Q: How can a binder cover a surface where leucine, valine and tryptophan lie among charged side chains, without burying a charge that has no partner? The target is an HTH hxlR-type domain-containing protein from Actinomycetes.

Target: MADTEQPTGTQQAGEMAPDPYSRSCPSRGLLKSLGDLWTVLVVGALHEAGQPQRFKEISTRVDGISTKMLTQTLRGLERDGLIERHQYPEIPPRVTYELTDSGKGLAEALSHVETWATEHLGAVSQARARYDAEH

Starting design, a 66-residue minibinder with two helices: PSESEEERRERERRERFEQIVARIPILLAIGYSVFKQTGGSARAAMAAAQPDLDQAHRELDEVLAE

Modelled complex:
């Protein structure tokens, strides 16, 4: 054998994999963004609509979201490339939002999680209650 | 801190991080399911999951600040 080395870890596999536990890891910010319930609800609402939506339409579908929170959520989603914002030069200006291909991928993942939750929510709730009673 | 103490702290920090991160998808699933089941009530979804999500994010910030 000309070379006895084998890939056994990060040294042989090229560049080291990102460490999600690092303060500087780029994916840490993404974990916090995706771990936000408003973000999940807005993505879900856009997916259900299946067509570009105006700010007020999203706000109506996500009942109880403030204008400030929806603005911040949409900006974050746009920054992460999960939605596109379209502005049309009408009077008054028309602005719509829709999922990108990446945003549709996230919405599909949420649909699978929702299916799981529908099937298992009762068991999860009971397990949480038992844990809280013991701890 | 000794070399052994630093290694122990890092292992415990990693374990806490993993436990916190594992909770977040479950809490999101609960909130999203409530949102769908109530016909789009974000208030109901938030009541079901947001306090626990807030706690998980505080714990995550604390672990990552160590």
């Amino acid at each position: 054998m000309a070379d006895t080395e084998q890939p056994t870890g990060t040294q042989q596999a090229g560049e080291m994999a990102p460490d999600p536990y690092s303060r500087s890891c780029p994916s840490r910010g993404l974990l916090k963004s995706l771990g936000d319930l408003w973000t999940v609800l807005v993505v879900g609402a856009l997916h259900e609509a299946g067509q570009p939506q105006r700010f007020k339409e999203i706000s109506t579908r996500v009942d109880g979201i403030s204008t400030k929170m929806l603005t911040q959520t949409l900006r974050g989603l746009e920054r992460d490339g999960l939605i596109e914002r379209h502005q049309y030069p009408e009077i008054p200006p028309r602005v719509t939002y829709e999922l990108t291909d990446s945003g549709k991928g996230l919405a599909e993942a949420l649909s699978h999680v929702e299916t799981w939750a529908t099937e298992h929510l009762g068991a999860v709730s009971q397990a949480r209650a038992r844990y809280d009673a013991e701890h | 801190p000794s070399e052994s103490e630093e290694e122990r702290r890092e292992r415990e920090r990693r374990e806490r991080f993993e436990q916190i991160v594992a909770r977040i998808p479950i809490l999101l699933a609960i909130g999203y399911s409530v949102f769908k089941q109530t016909g789009g009530s974000a208030r109901a979804a938030m009541a079901a999951a947001q306090p626990d999500l807030d706690q998980a994010h505080r714990e995550l910030d604390e672990v990552l600040a160590e």

A: In general, it needs matching shape as well as matching polarity. All structures and outcomes here come from computation rather than measurement. Each variant is made from, and compared with, the template: the best design so far.

Q: What does G to W at binder position 39 do?

A: Predicted affinity falls sharply. This loop glycine only grazes target R61, and the variant cannot be placed reliably on the target. Tryptophan may be too bulky, or may resist a turn that glycine makes easily.

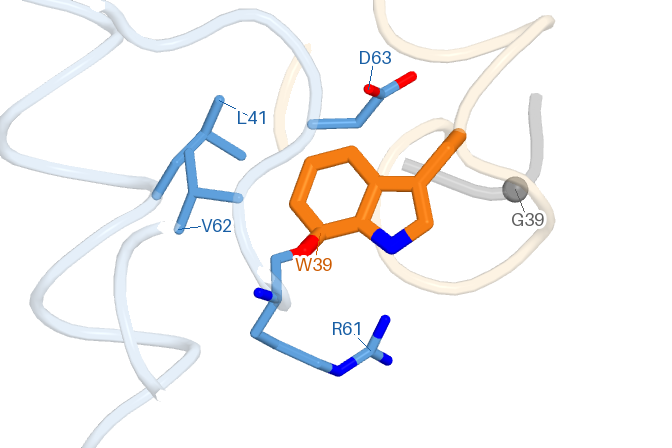
G to W at position 39 near target R61, V62 and D63, with the old side chain gray, the new orange and target residues blue. These views use one predicted model apiece and draw its polar contacts as dashes; the discussion ignores those that don't recur across predictions.

Q: And L to V at position 28 with F to H at 35?

A: The pair scores below the template. In the binder's first helix, V28 keeps target G35 and V40 but loses L37, while H35 keeps target L41 but loses V62. Either the shorter valine or the more polar ring could be responsible.

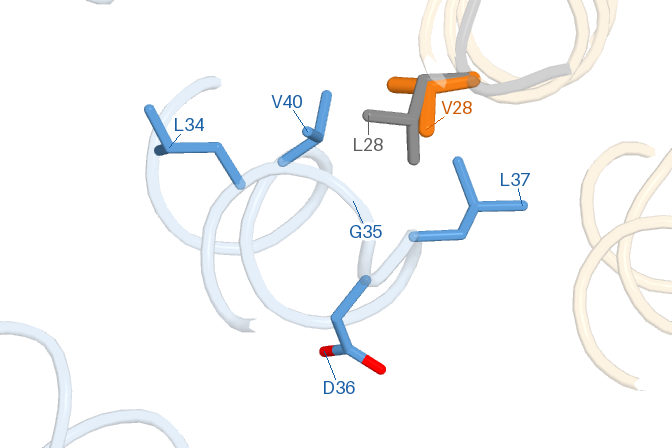
L to V at position 28, with target G35, L37 and V40.

Q: What about M to Q at position 46, in the second helix?

A: Predicted binding is essentially unchanged, so methionine stays. Glutamine still touches target W38 but gives up L37, suggesting that this particular contact is dispensable.

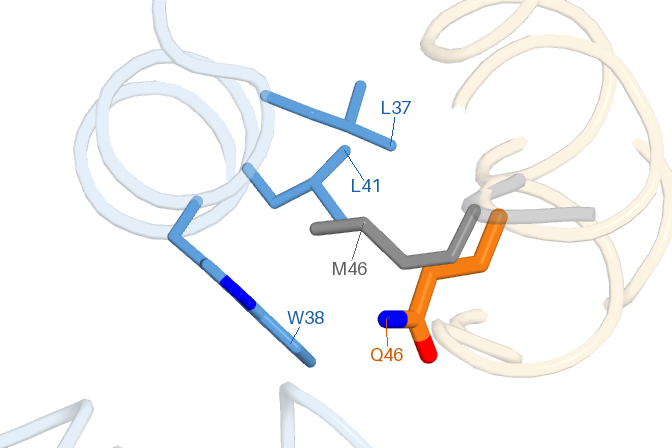
M to Q at position 46, with target L37 and W38.

Q: How does A to V at position 42 fare?

A: The modelled interaction gets weaker. Binder A42 nestles against target W38, V62 and D63, with a backbone-to-backbone hydrogen bond to D63. Valine adds contact with target L41 but loses that bond, perhaps by pushing the backbones apart.

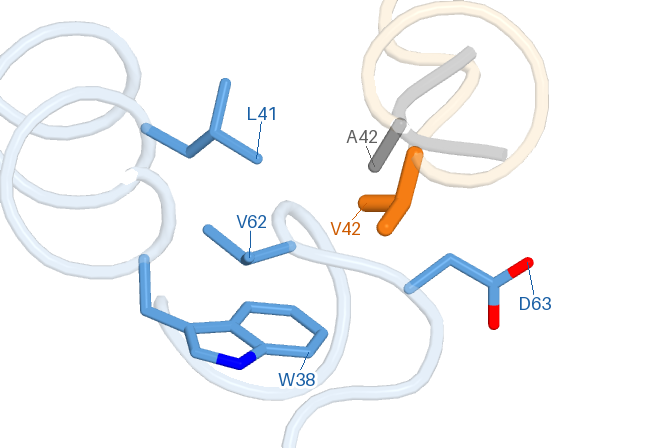
A to V at position 42, with target W38, L41, V62 and D63.

Q: F to L at position 35?

A: It is predicted to impair binding severely. Phenylalanine rests on target L41 and V62, whereas leucine yields no dependable model of the complex. Being hydrophobic is apparently not enough here.

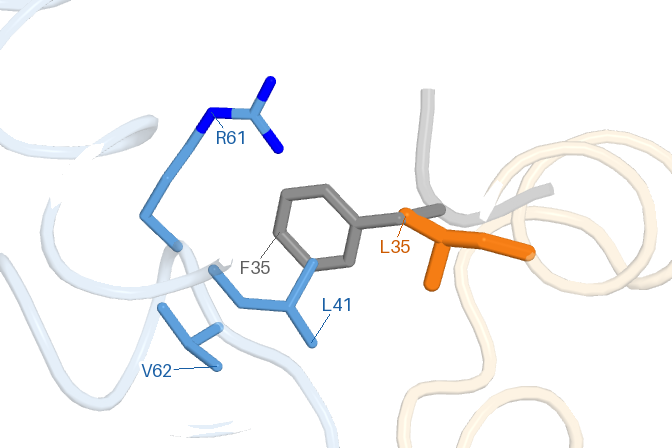
F to L at position 35, with target L41 and V62.

Q: What follows from A to H at position 42?

A: The variant scores far below the template, and its placement is uncertain. The ring probably cannot fit where alanine approaches target W38 and D63.

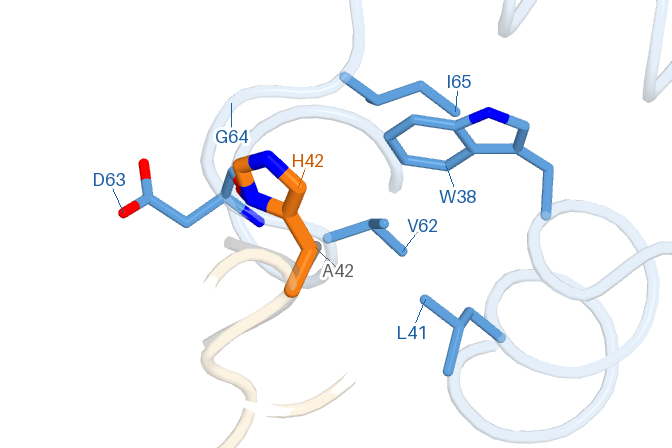
A to H at position 42, with target W38 and D63.

Q: And D to L at position 61?

A: Predicted affinity falls. The second-helix aspartate forms salt bridges with target R28 and K32, while uncharged leucine finds no lasting partner. Binder I24 and H57 also stop packing against target G35.

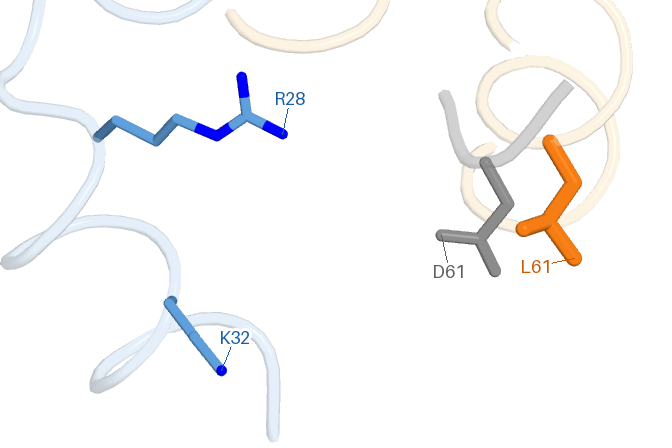
D to L at position 61, with target R28 and K32.

Q: What about L to P at position 27 with A to W at 42?

A: Together they are predicted to destabilize the complex greatly, leaving no trustworthy arrangement. Binder L27 only brushes target R128, but proline could break the first helix, while tryptophan could crowd target W38 and D63. Their effects cannot be separated.

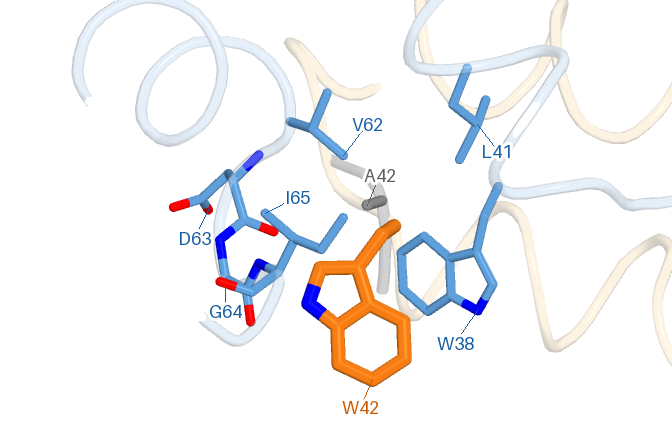
A to W at position 42, with target W38, V62 and D63.

Q: A to K at position 42?

A: The modelled interaction gets much weaker, with no reliable bound structure. Lysine would bring length and charge into alanine's snug site, and nearby target D63 apparently cannot compensate.

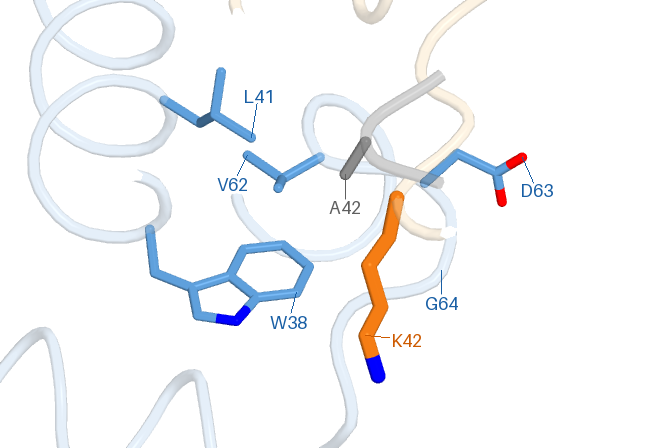
A to K at position 42, with target W38 and D63.

Q: How do E to R at position 18 and F to I at 35 do together?

A: Predicted affinity drops steeply, and the new contacts cannot be assigned. The mutations remove a glutamate that hydrogen-bonds to target Y21 and the ring covering target L41 and V62. The earlier leucine result makes position 35 a suspect, but neither mutation is isolated.

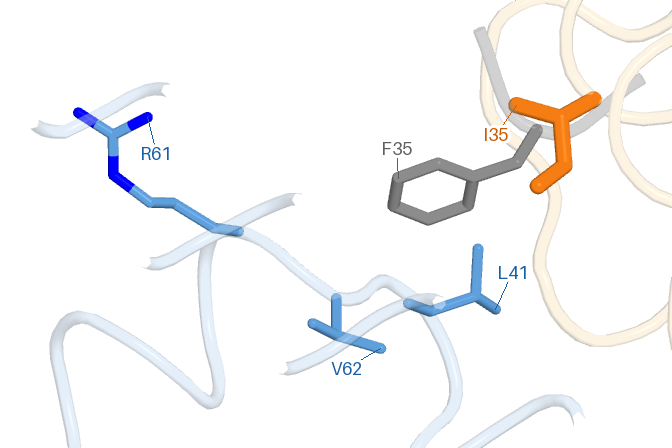
F to I at position 35, with target L41 and V62.

Q: What does P to A at position 25 do?

A: It is predicted to improve binding, and this variant becomes the template. Neither residue holds a contact with the target, so contacts do not explain the gain. Alanine may steady the first helix by supplying the backbone NH that proline lacks.

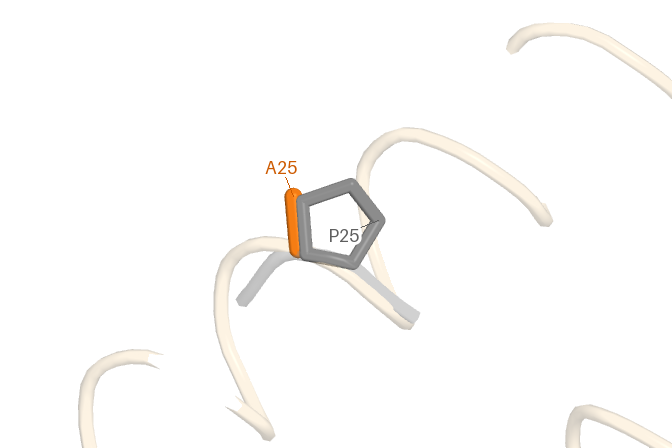
P to A at position 25, with no target residue close enough to draw.

Q: And L to R at position 53?

A: It scores below the new template. Both side chains reach target L37 from the second helix, but binder D61 loses its salt bridge to target R28. A positive charge may sit poorly against the target's leucine.

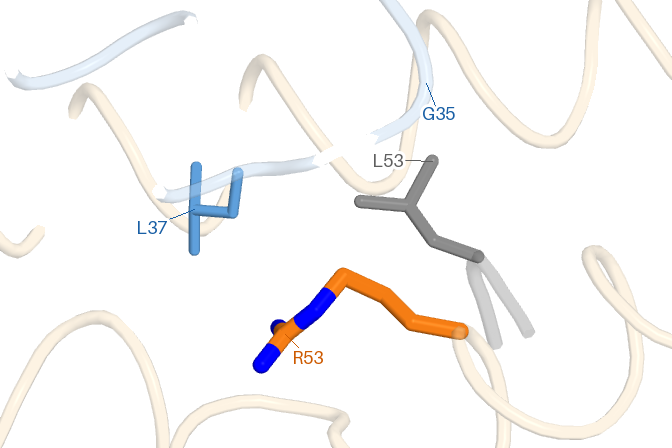
L to R at position 53, with target G35 and L37.

Q: What about E to G at position 18 with Q to A at 37?

A: The modelled interaction gets stronger, and both are carried forward. In the template, these first-helix residues only skim target Y21 and T118, respectively, and their replacements make no stable contact. Binder F17 gains target P20, while binder A29 touches target E114 and binder S33 hydrogen-bonds to it. Binder Y32, F35 and A65 lose contacts with target E114, R61 and R23, respectively. The helix may settle differently, but neither mutation can be credited alone.

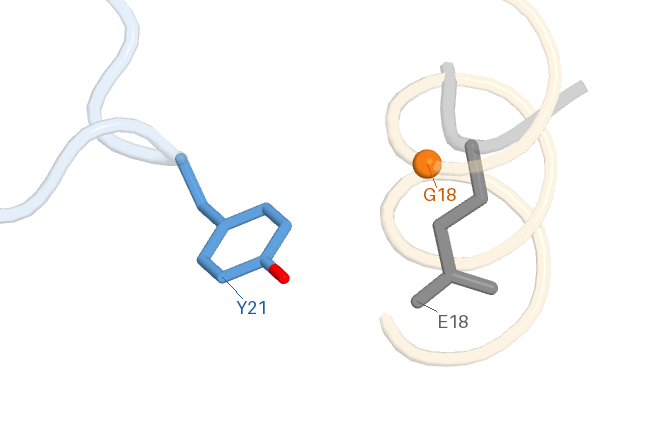
E to G at position 18, with target Y21.

Q: F to L at position 35 with D to E at 61?

A: This pair is predicted to impair binding heavily, and no convincing complex emerges. Glutamate preserves the charge that pairs with target R28 and K32, though with longer reach. Leucine alone is very damaging in the starting design, so losing the ring could suffice.

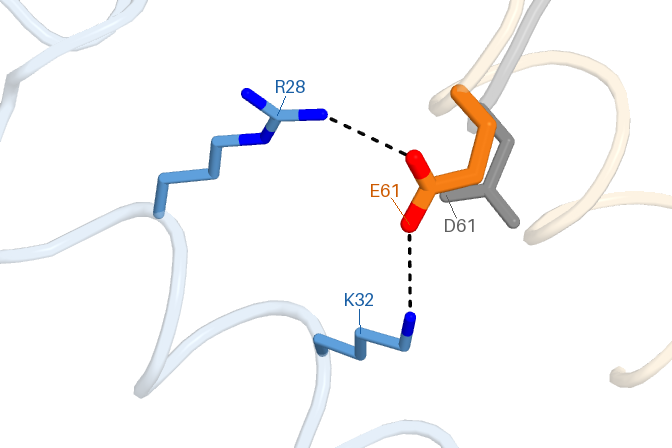
D to E at position 61, with target R28 and K32.

Q: How does L to Y at position 64 fare?

A: Predicted affinity rises, and tyrosine joins the template. Leucine, near the second helix's end, touches only target R28. Tyrosine keeps that, spreads over target loop residues P20, Y21 and S22, and hydrogen-bonds to the P20 backbone, a plausible use of both ring and hydroxyl. Elsewhere, target R61 gains packing from binder F35 and a hydrogen bond from the binder's G39 backbone.

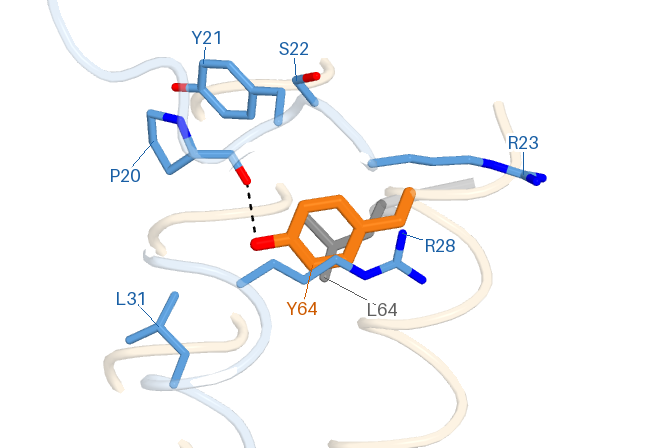
L to Y at position 64, with target P20, Y21, S22 and R28.

Q: And R to M at position 13?

A: It is predicted to destabilize the complex. Methionine in the first helix lies against target Y21, which arginine hardly reaches. However, binder F35 and G39 let go of target R61, and binder Y32 loses its hydrogen bond to target E48. These distant losses may outweigh the local gain.

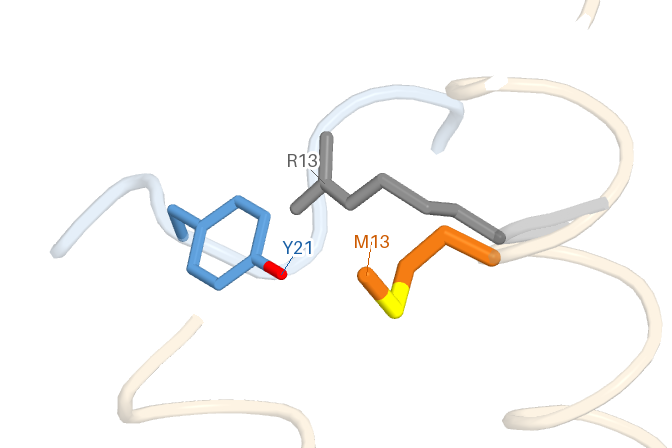
R to M at position 13, with target Y21.

Q: What does Y to I at position 64 do?

A: The modelled interaction weakens. Isoleucine retains only target R28, which supports the idea that tyrosine's reach to the loop matters. Hydrogen bonds from binder Y32 to target E48 and from binder G39 to target R61 also disappear.

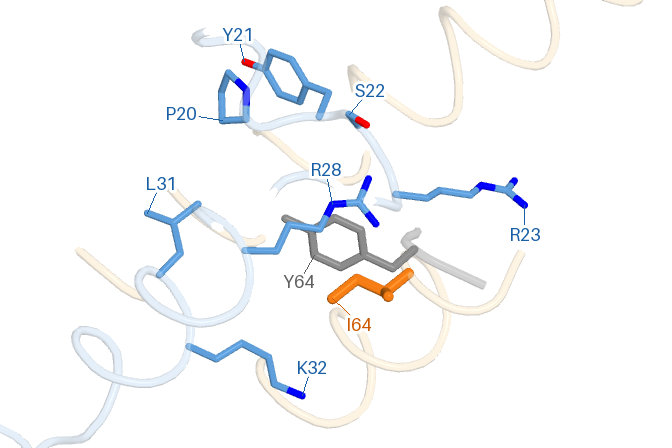
Y to I at position 64, with target P20, Y21, S22 and R28.

Q: F to D at position 35?

A: The variant scores far below the template. Aspartate still touches target L41 and forms a salt bridge with R61, but loses V62. Other contacts shift both ways: the binder's G40 backbone replaces G39 in bonding to target R61, for instance, while binder K36 loses its salt bridge to target E114. A new charge pair seems a poor substitute for aromatic packing.

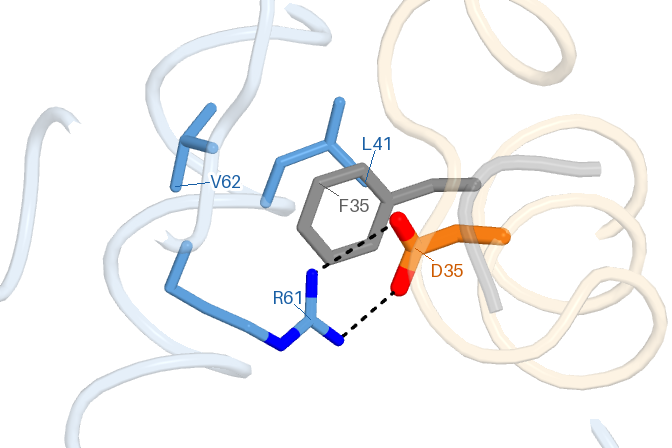
F to D at position 35, with target L41, R61 and V62.

Q: Which design is best overall?

A: It combines P to A at position 25, E to G at 18, Q to A at 37 and L to Y at 64. It scores far above the start, and its interface is predicted with confidence.

Final design: PSESEEERRERERRERFGQIVARIAILLAIGYSVFKATGGSARAAMAAAQPDLDQAHRELDEVYAE

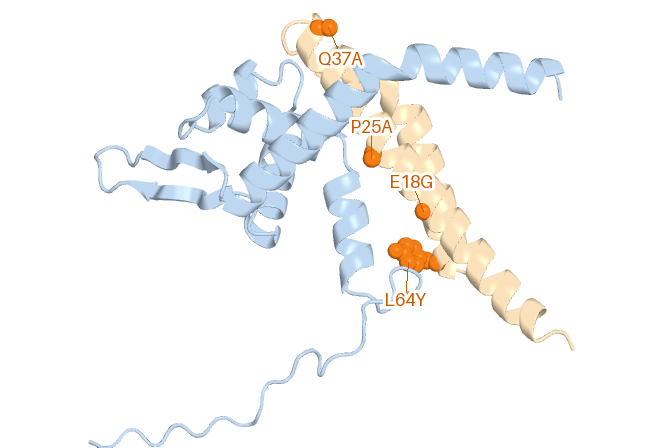
The final complex, with the target pale blue, the binder pale orange and side chains that differ from the start as orange spheres.

Q: What does this target want from a binder?

A: The predictions favor phenylalanine at binder position 35 against target L41 and V62, and a small alanine at 42 that lets the backbone meet target D63. They also favor aspartate at 61 facing target K32, and tyrosine at 64 along the target's P20 to S22 loop. Leucines at binder positions 28 and 53 cover target L37, while position 46 tolerates glutamine. Away from the interface, alanine is preferred to proline at 25. They argue against enlarging residue 42, replacing the ring at 35 or removing the charge at 61, and against assuming that an added contact makes a better design.